# Editing a minibinder against a bacterial HPt domain

The target is a bacterial protein containing an HPt (histidine phosphotransfer) domain. Its binding site is mostly helical, with hydrophobic side chains flanked by charged ones.

Target sequence: MEFSKEDMMEIMAVFKAESAENLAVLTDKMKEIEKNPTNPAAIELLHRTSHSMKGAARMLGLTPIEEIGRLLEDGFKAAKEGRPVLNANTIAIINEAVHSVGMLIEKLSTEGTMDGIDITAIQKKLEQFK

Starting 80-residue minibinder: SAVLSDDEIGENFEAPMNPNGKEMAKETYADLLEETAASKGIKVEDLTKSERKEILRTATRITFEEWANADDEELAALAQ

The two are predicted to dock like this:
Amino acid sequence: MEFSKEDMMEIMAVFKAESAENLAVLTDKMKEIEKNPTNPAAIELLHRTSHSMKGAARMLGLTPIEEIGRLLEDGFKAAKEGRPVLNANTIAIINEAVHSVGMLIEKLSTEGTMDGIDITAIQKKLEQFK
Amino acid sequence: SAVLSDDEIGENFEAPMNPNGKEMAKETYADLLEETAASKGIKVEDLTKSERKEILRTATRITFEEWANADDEELAALAQ
Repeated sequence: MEFSKEDMMEIMAVFKAESAENLAVLTDKMKEIEKNPTNPAAIELLHRTSHSMKGAARMLGLTPIEEIGRLLEDGFKAAKEGRPVLNANTIAIINEAVHSVGMLIEKLSTEGTMDGIDITAIQKKLEQFK
Repeated sequence: SAVLSDDEIGENFEAPMNPNGKEMAKETYADLLEETAASKGIKVEDLTKSERKEILRTATRITFEEWANADDEELAALAQ
């Protein structure tokens, strides 16, 4: 069988809805991390949410979102394993990355493309979060 | 308000899906269509448009989770 245009719209609507929920979780739990950067429940949920975001983006071929999701997932895994990767500097970088994903999704939703948003700078900054 | 135009959102919101991810989603969708029709004692072509949409949403979520859980070795095999 082939997916119709209506089917593809429905698949993307699911992605958009799940992405909005994931961004809300990331934003909310980063507020907890600012207060307590070792909160294990918050770190676990941040890791799992980043993992889910990576997977959905990967399946849909949305490479800029997949890459940020992977970098966040790797850093939260390191935090979960007890490495001291969460501090004022990396928290600011993570918040910037979450905002970048929001901009990518917004552009995709309104313009049908992520072209014009360059994630190279935030990718490089996220190398500090590991 | 003229908040949303179906034409603008629908026509511009088409991702270049990973080919293997697209095929996995199609297989899952076909399986769920068959299972749902069988459980209702009807043919797949007799499912309503609303039922088909909900089944497609479910298949999509399943496929997203499968791609989130696959390791690099599994994904390398799928890319072949």

All structures and effects described here were computed from models of the interface, not measured. Each trial edited the binder and was compared with the reference, the best design up to that point.

## Trial 1: K22L

Binder K22, in helix 1, lay against target F3. Leucine there was predicted to improve binding, and K22L became the reference. L22 kept F3 and reached target M8, probably because an uncharged, branched side chain suits these nonpolar neighbors.

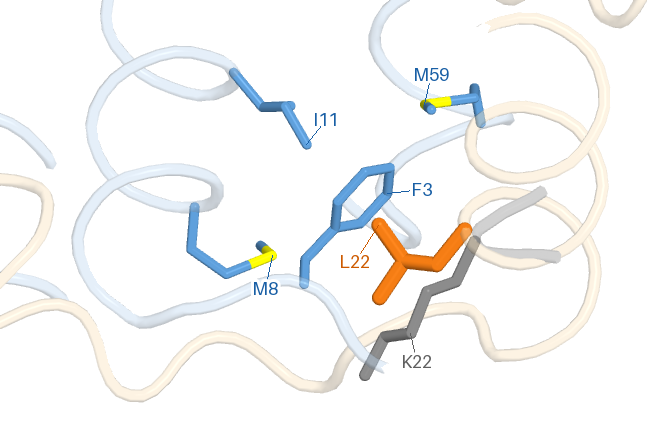
K22L near target F3, M8, I11 and M59, with the old side chain gray, the new one orange and target residues blue. Here and below, any dashes link polar atoms that lie close in one sampled model; a bond that most other predictions lack is treated as absent in the text.

## Trial 2: K49P/L56H

In binder helix 2, K49 had no steady contact in the reference, while L56 rested against target F3, D7, E10 and I11. The pair was strongly disfavored by the calculation. P49 made no lasting contact, and H56 retained only E10. Lost hydrophobic packing may be responsible, though proline can also disturb a helix.

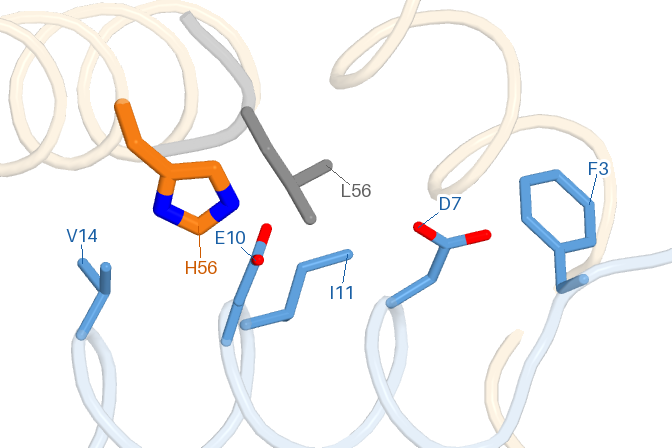
L56H with target F3, D7, E10, I11 and V14.

## Trial 3: A25L

Binder A25, in helix 1, touched target F3. Leucine was predicted to be tolerated, with no clear gain, and was not kept. It added target I11, but binder N18 lost a hydrogen bond to the backbone of target M59, perhaps offsetting the benefit.

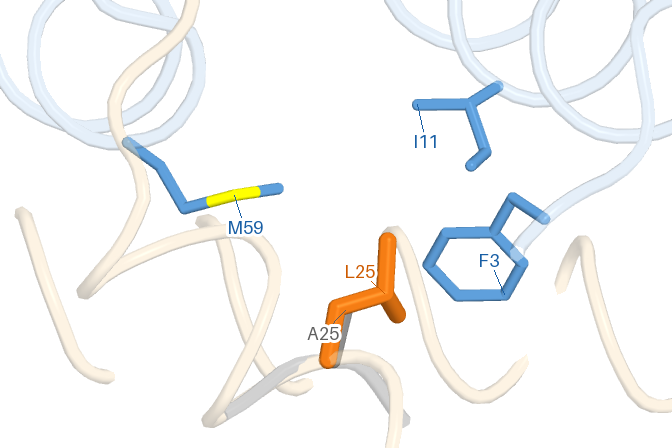
A25L beside target F3, I11 and M59.

## Trial 4: L56A

This edit shortened the binder leucine that met target F3, D7, E10 and I11. It was predicted to be severely damaging. Alanine only grazed E10, and its methyl group was presumably too small to cover F3 and I11.

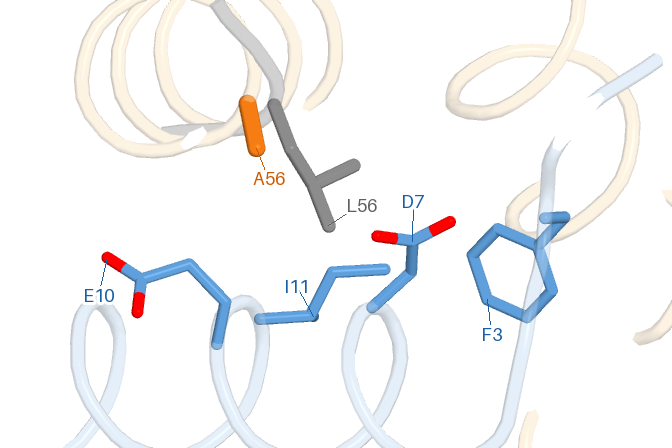
L56A facing target F3, D7, E10 and I11.

## Trial 5: L56K

Lysine put a positive charge where binder L56 touched both acidic and nonpolar target residues. The change was expected to hurt badly. K56 formed a salt bridge with target D7 and still met E10, but lost F3 and I11. The ion pair apparently could not replace that hydrophobic contact.

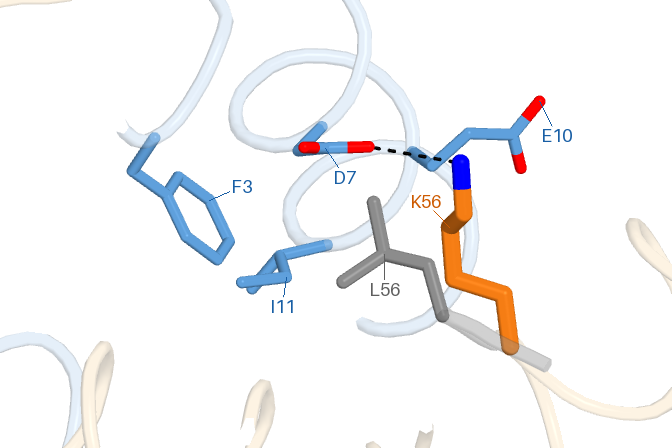
L56K among target F3, D7, E10 and I11.

## Trial 6: V3Q

Binder V3, in the N-terminal loop, had no persistent target contact. Glutamine was predicted to be neutral and was not adopted. It found no partner either, which likely explains the indifference.

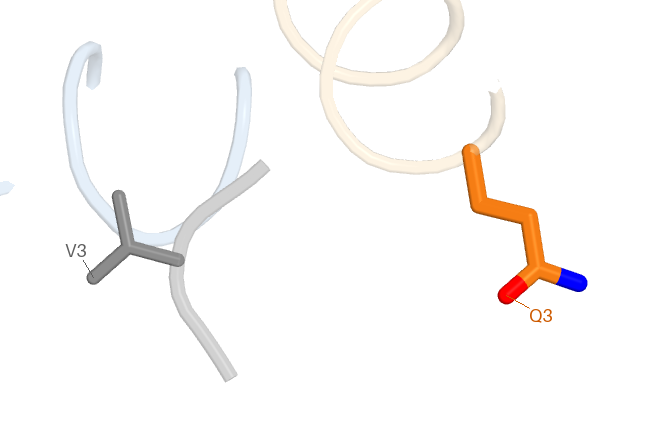
V3Q, with the old binder laid onto the new pose and no target residue close enough to draw.

## Trial 7: D7V

Binder D7, in the same loop, touched target M9. The calculation neither favored nor disfavored valine, so the reference stood. V7 met target S109 and hydrogen-bonded through its backbone to target K16, while binder K26 lost target M1. These shifts may have balanced out.

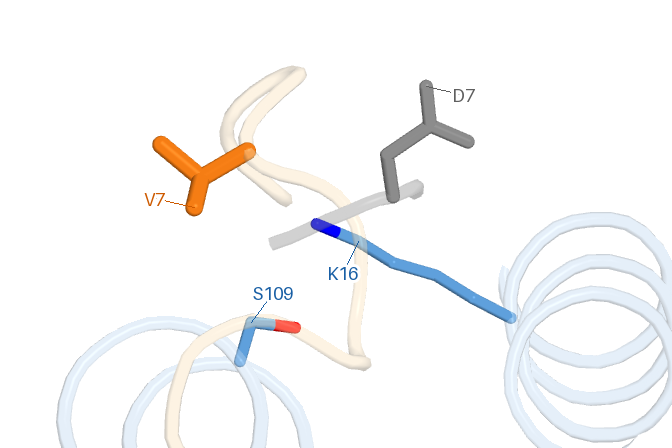
D7V near target K16 and S109, with the old binder laid onto the new pose.

## Trial 8: L4T/T60Y

Binder loop residue L4 lay against target S109 and T110, and T60, in helix 2, against target I11 and V14. Together the edits were predicted to impair binding greatly. T4 had no steady contact. Y60 added target M59 and L60, while binder N18 lost contact with M59. The large ring may have crowded this patch, but neither edit was tested alone.

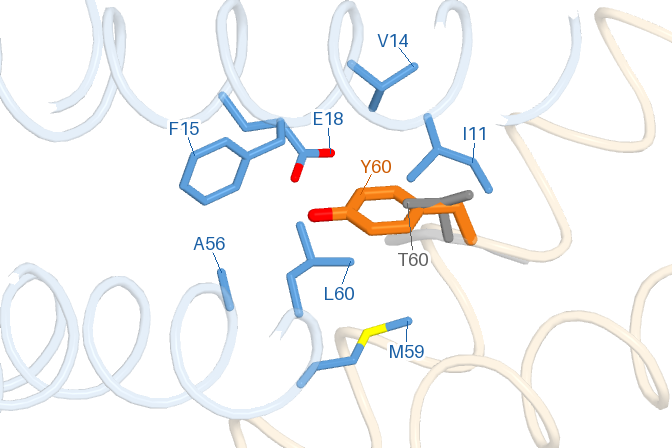
T60Y with target I11, V14, F15, M59 and L60.

## Trial 9: L4N/K26Q

Binder L4 touched target S109 and T110, while K26, in helix 1, met target M1, E2 and F3. This pair was predicted to be tolerated, without earning a place in the reference. Q26 preserved a hydrogen bond to the M1 backbone and contact with E2 and F3. N4 lost its contacts at no evident cost, casting suspicion on T60Y in the previous trial.

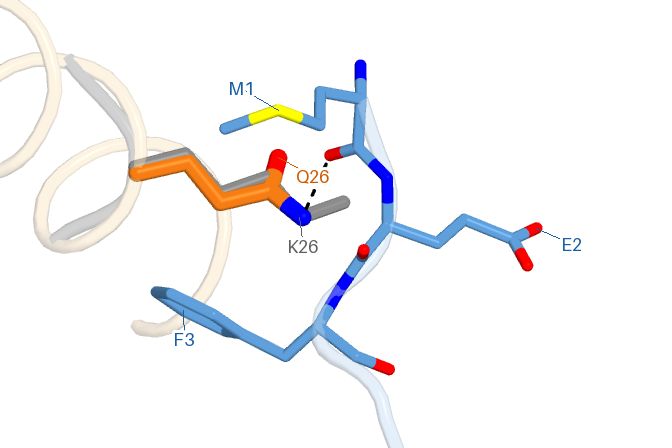
K26Q beside target M1, E2 and F3.

## Trial 10: K26M

Methionine removed the amine of binder K26, a residue that hydrogen-bonded to the backbone of target M1. It was expected neither to help nor to hurt, and lysine stayed. M26 lost the bond but still lay along target M1, E2 and F3, suggesting that neither the charge nor the bond was essential.

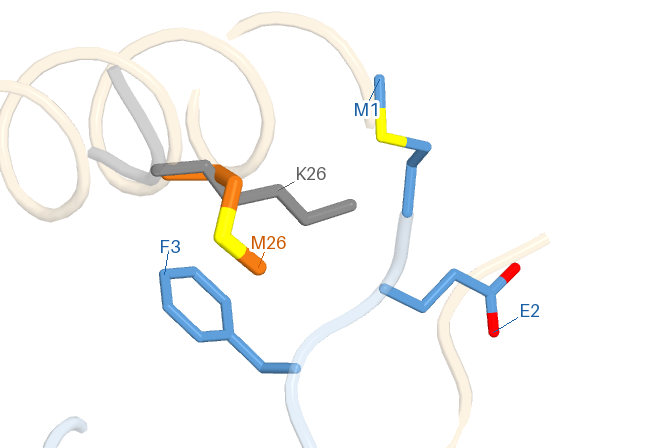
K26M alongside target M1, E2 and F3.

## Trial 11: A68E

Binder A68, in helix 2, touched target H51 and hydrogen-bonded through its backbone to target K54. Glutamate left predicted binding about the same and was set aside. E68 hydrogen-bonded to target S52, and its backbone switched to H51. Such polar contacts may gain little over bonding to water.

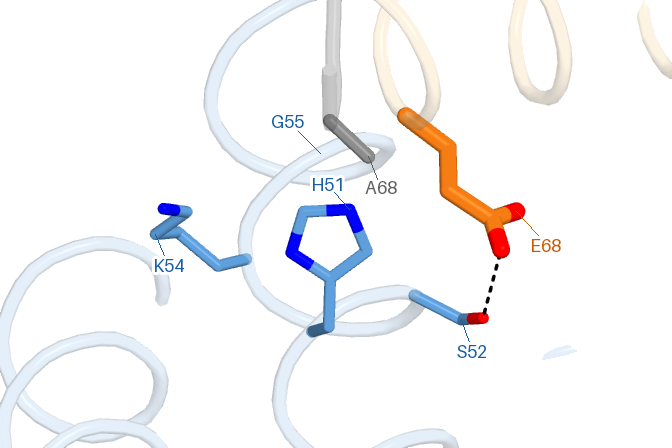
A68E near target H51, S52, K54 and G55.

## Trial 12: N18Q/A68L

Binder loop residue N18 hydrogen-bonded to the backbone of target R58 and M59, and A68 sat by target H51 and K54. The calculation disfavored the combination. The pose shifted, with L68 meeting target H51 and S52 and Q18 only brushing R58. Glutamine may be too long for asparagine's bonding geometry, although the two edits' effects could not be separated.

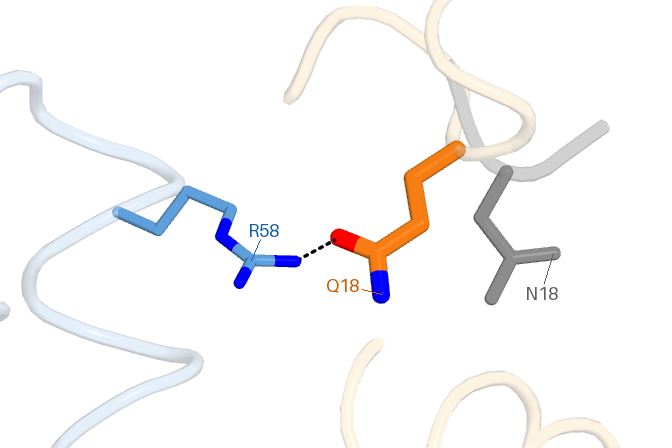
N18Q near target R58, with the old binder laid onto the new pose.

## Trial 13: G21Y/F64E

Binder G21, in helix 1, skimmed target M59, while F64, in helix 2, nestled among target V14, F15, A56, M59 and L60. The pair was predicted to be highly damaging. Y21 reached target M59 and G61. E64 lost V14, F15 and L60 and lay near the like-charged target E18. An acid in this hydrophobic patch is a plausible cause, though the tyrosine may have contributed.

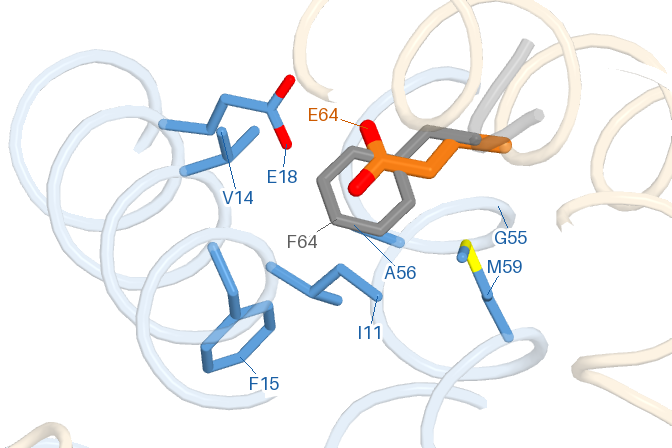
F64E with target V14, F15, E18, A56 and M59.

## Trial 14: L56M

Methionine offered a flexible nonpolar substitute for binder L56, the partner of target F3, D7, E10 and I11. It was predicted to impair binding, though less than the earlier substitutions here. M56 kept the same partners, so its contacts do not explain the decline. Leucine's branched shape may simply fit better.

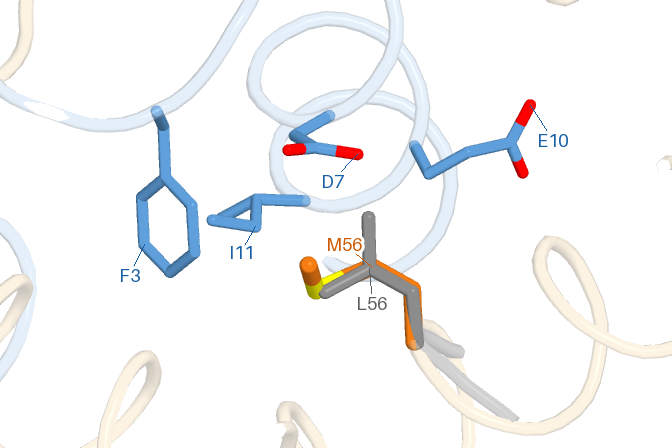
L56M against target F3, D7, E10 and I11.

## Trial 15: I9V/R61H

Binder loop residue I9 touched target S109, and R61, in helix 2, touched target E18. The pair was predicted to be neutral and was not carried forward. V9 made only glancing contacts, whereas H61 met target V14 and hydrogen-bonded to E18, possibly an even trade.

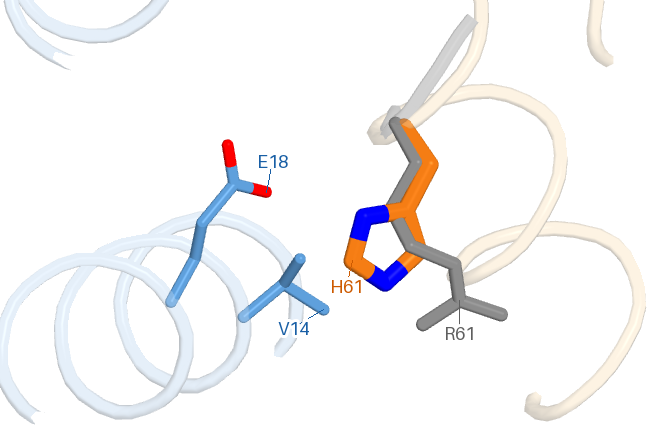
R61H beside target V14 and E18.

## Trial 16: A25L/F64L

Binder A25 touched target F3, and F64 occupied the patch of target V14, F15, A56, M59 and L60. The combination was predicted to be advantageous and became the reference, retaining K22L.

The pose shifted. L25 spanned target F3, I11 and M59, while L64 kept the old partners except V14. Binder A2 gained target L23 and V98, but binder L22 lost target M8. Since A25L alone had been neutral, the smaller residue at 64 may have let the helices settle differently. F64L was never tried alone, so the gain belongs to the pair.

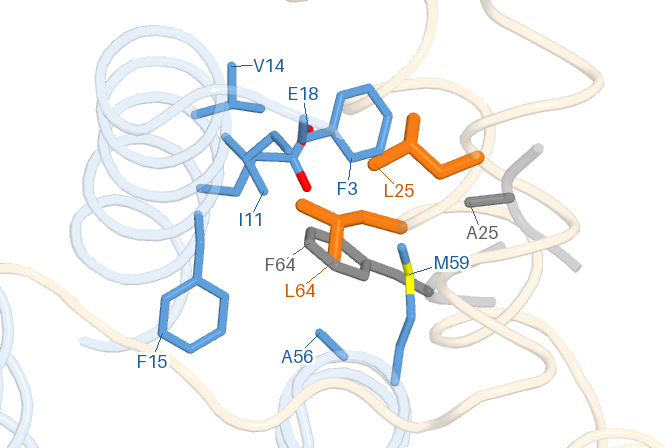
A25L/F64L with target F3, I11, V14, F15, A56 and M59.

## Trial 17: D71S

Binder D71, in the loop after helix 2, made slight contact with target H51. Serine was predicted to be tolerated but brought no gain and was dropped. Its contact was equally faint, consistent with a peripheral position.

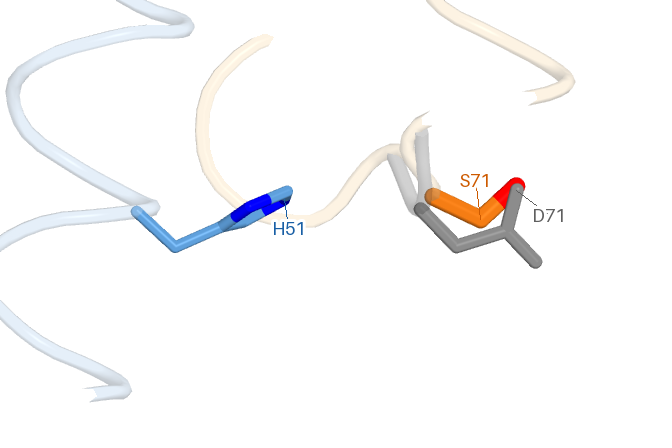
D71S near target H51.

## Trial 18: K53R

Binder K53, in helix 2, formed salt bridges with target E6 and E10. Arginine was expected to make little difference, and the reference was unchanged. R53 paired only with E10, which apparently sufficed.

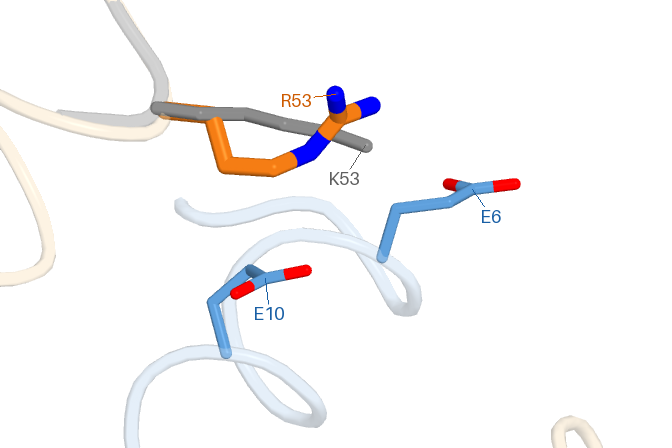
K53R facing target E6 and E10.

## Trial 19: R57I

Binder R57, in helix 2, formed a salt bridge with target E10 and touched target V14. Isoleucine was neither favored nor disfavored by the calculation and was not retained. It touched both residues without the ion pair, so nonpolar contact may serve equally well here.

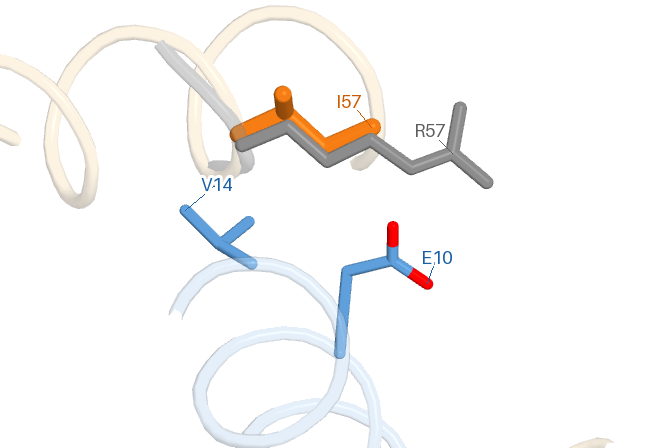
R57I beside target E10 and V14.

## The resulting design

The best design carried K22L/A25L/F64L. It had a confidently modelled interface and was predicted to bind far better than the starting minibinder.

Final sequence: SAVLSDDEIGENFEAPMNPNGLEMLKETYADLLEETAASKGIKVEDLTKSERKEILRTATRITLEEWANADDEELAALAQ

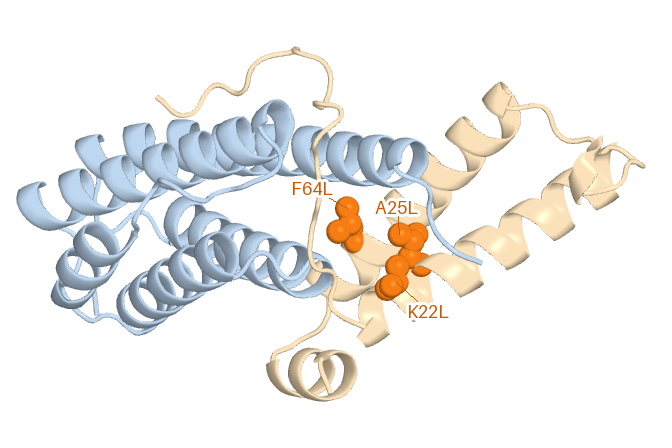
The final complex, with the target pale blue, the binder pale orange and side chains that differ from the start as orange spheres.

## What this target wants from a binder

The predictions favor well-fitted nonpolar side chains over target F3, I11, V14, F15, A56, M59 and L60. Binder position 56 showed the clearest preference: leucine outperformed smaller, polar, charged and even similarly hydrophobic replacements. Leucine was also favored at 22, and at 25 and 64 together. Binder T60 and N18 are best retained, although the evidence came from paired edits.

Around this core, the calculations were permissive. Binder positions 26, 53 and 57 each gave up a hydrogen bond or salt bridge at little predicted cost, and several N-terminal loop edits were neutral.

The predictions argue against trading hydrophobic contact for charge at binder position 56 and, less certainly, against an acid at 64 or a bulky ring at 60. Extra contacts alone did not reliably improve predicted binding, and fit to the target's hydrophobic surface appeared to matter more.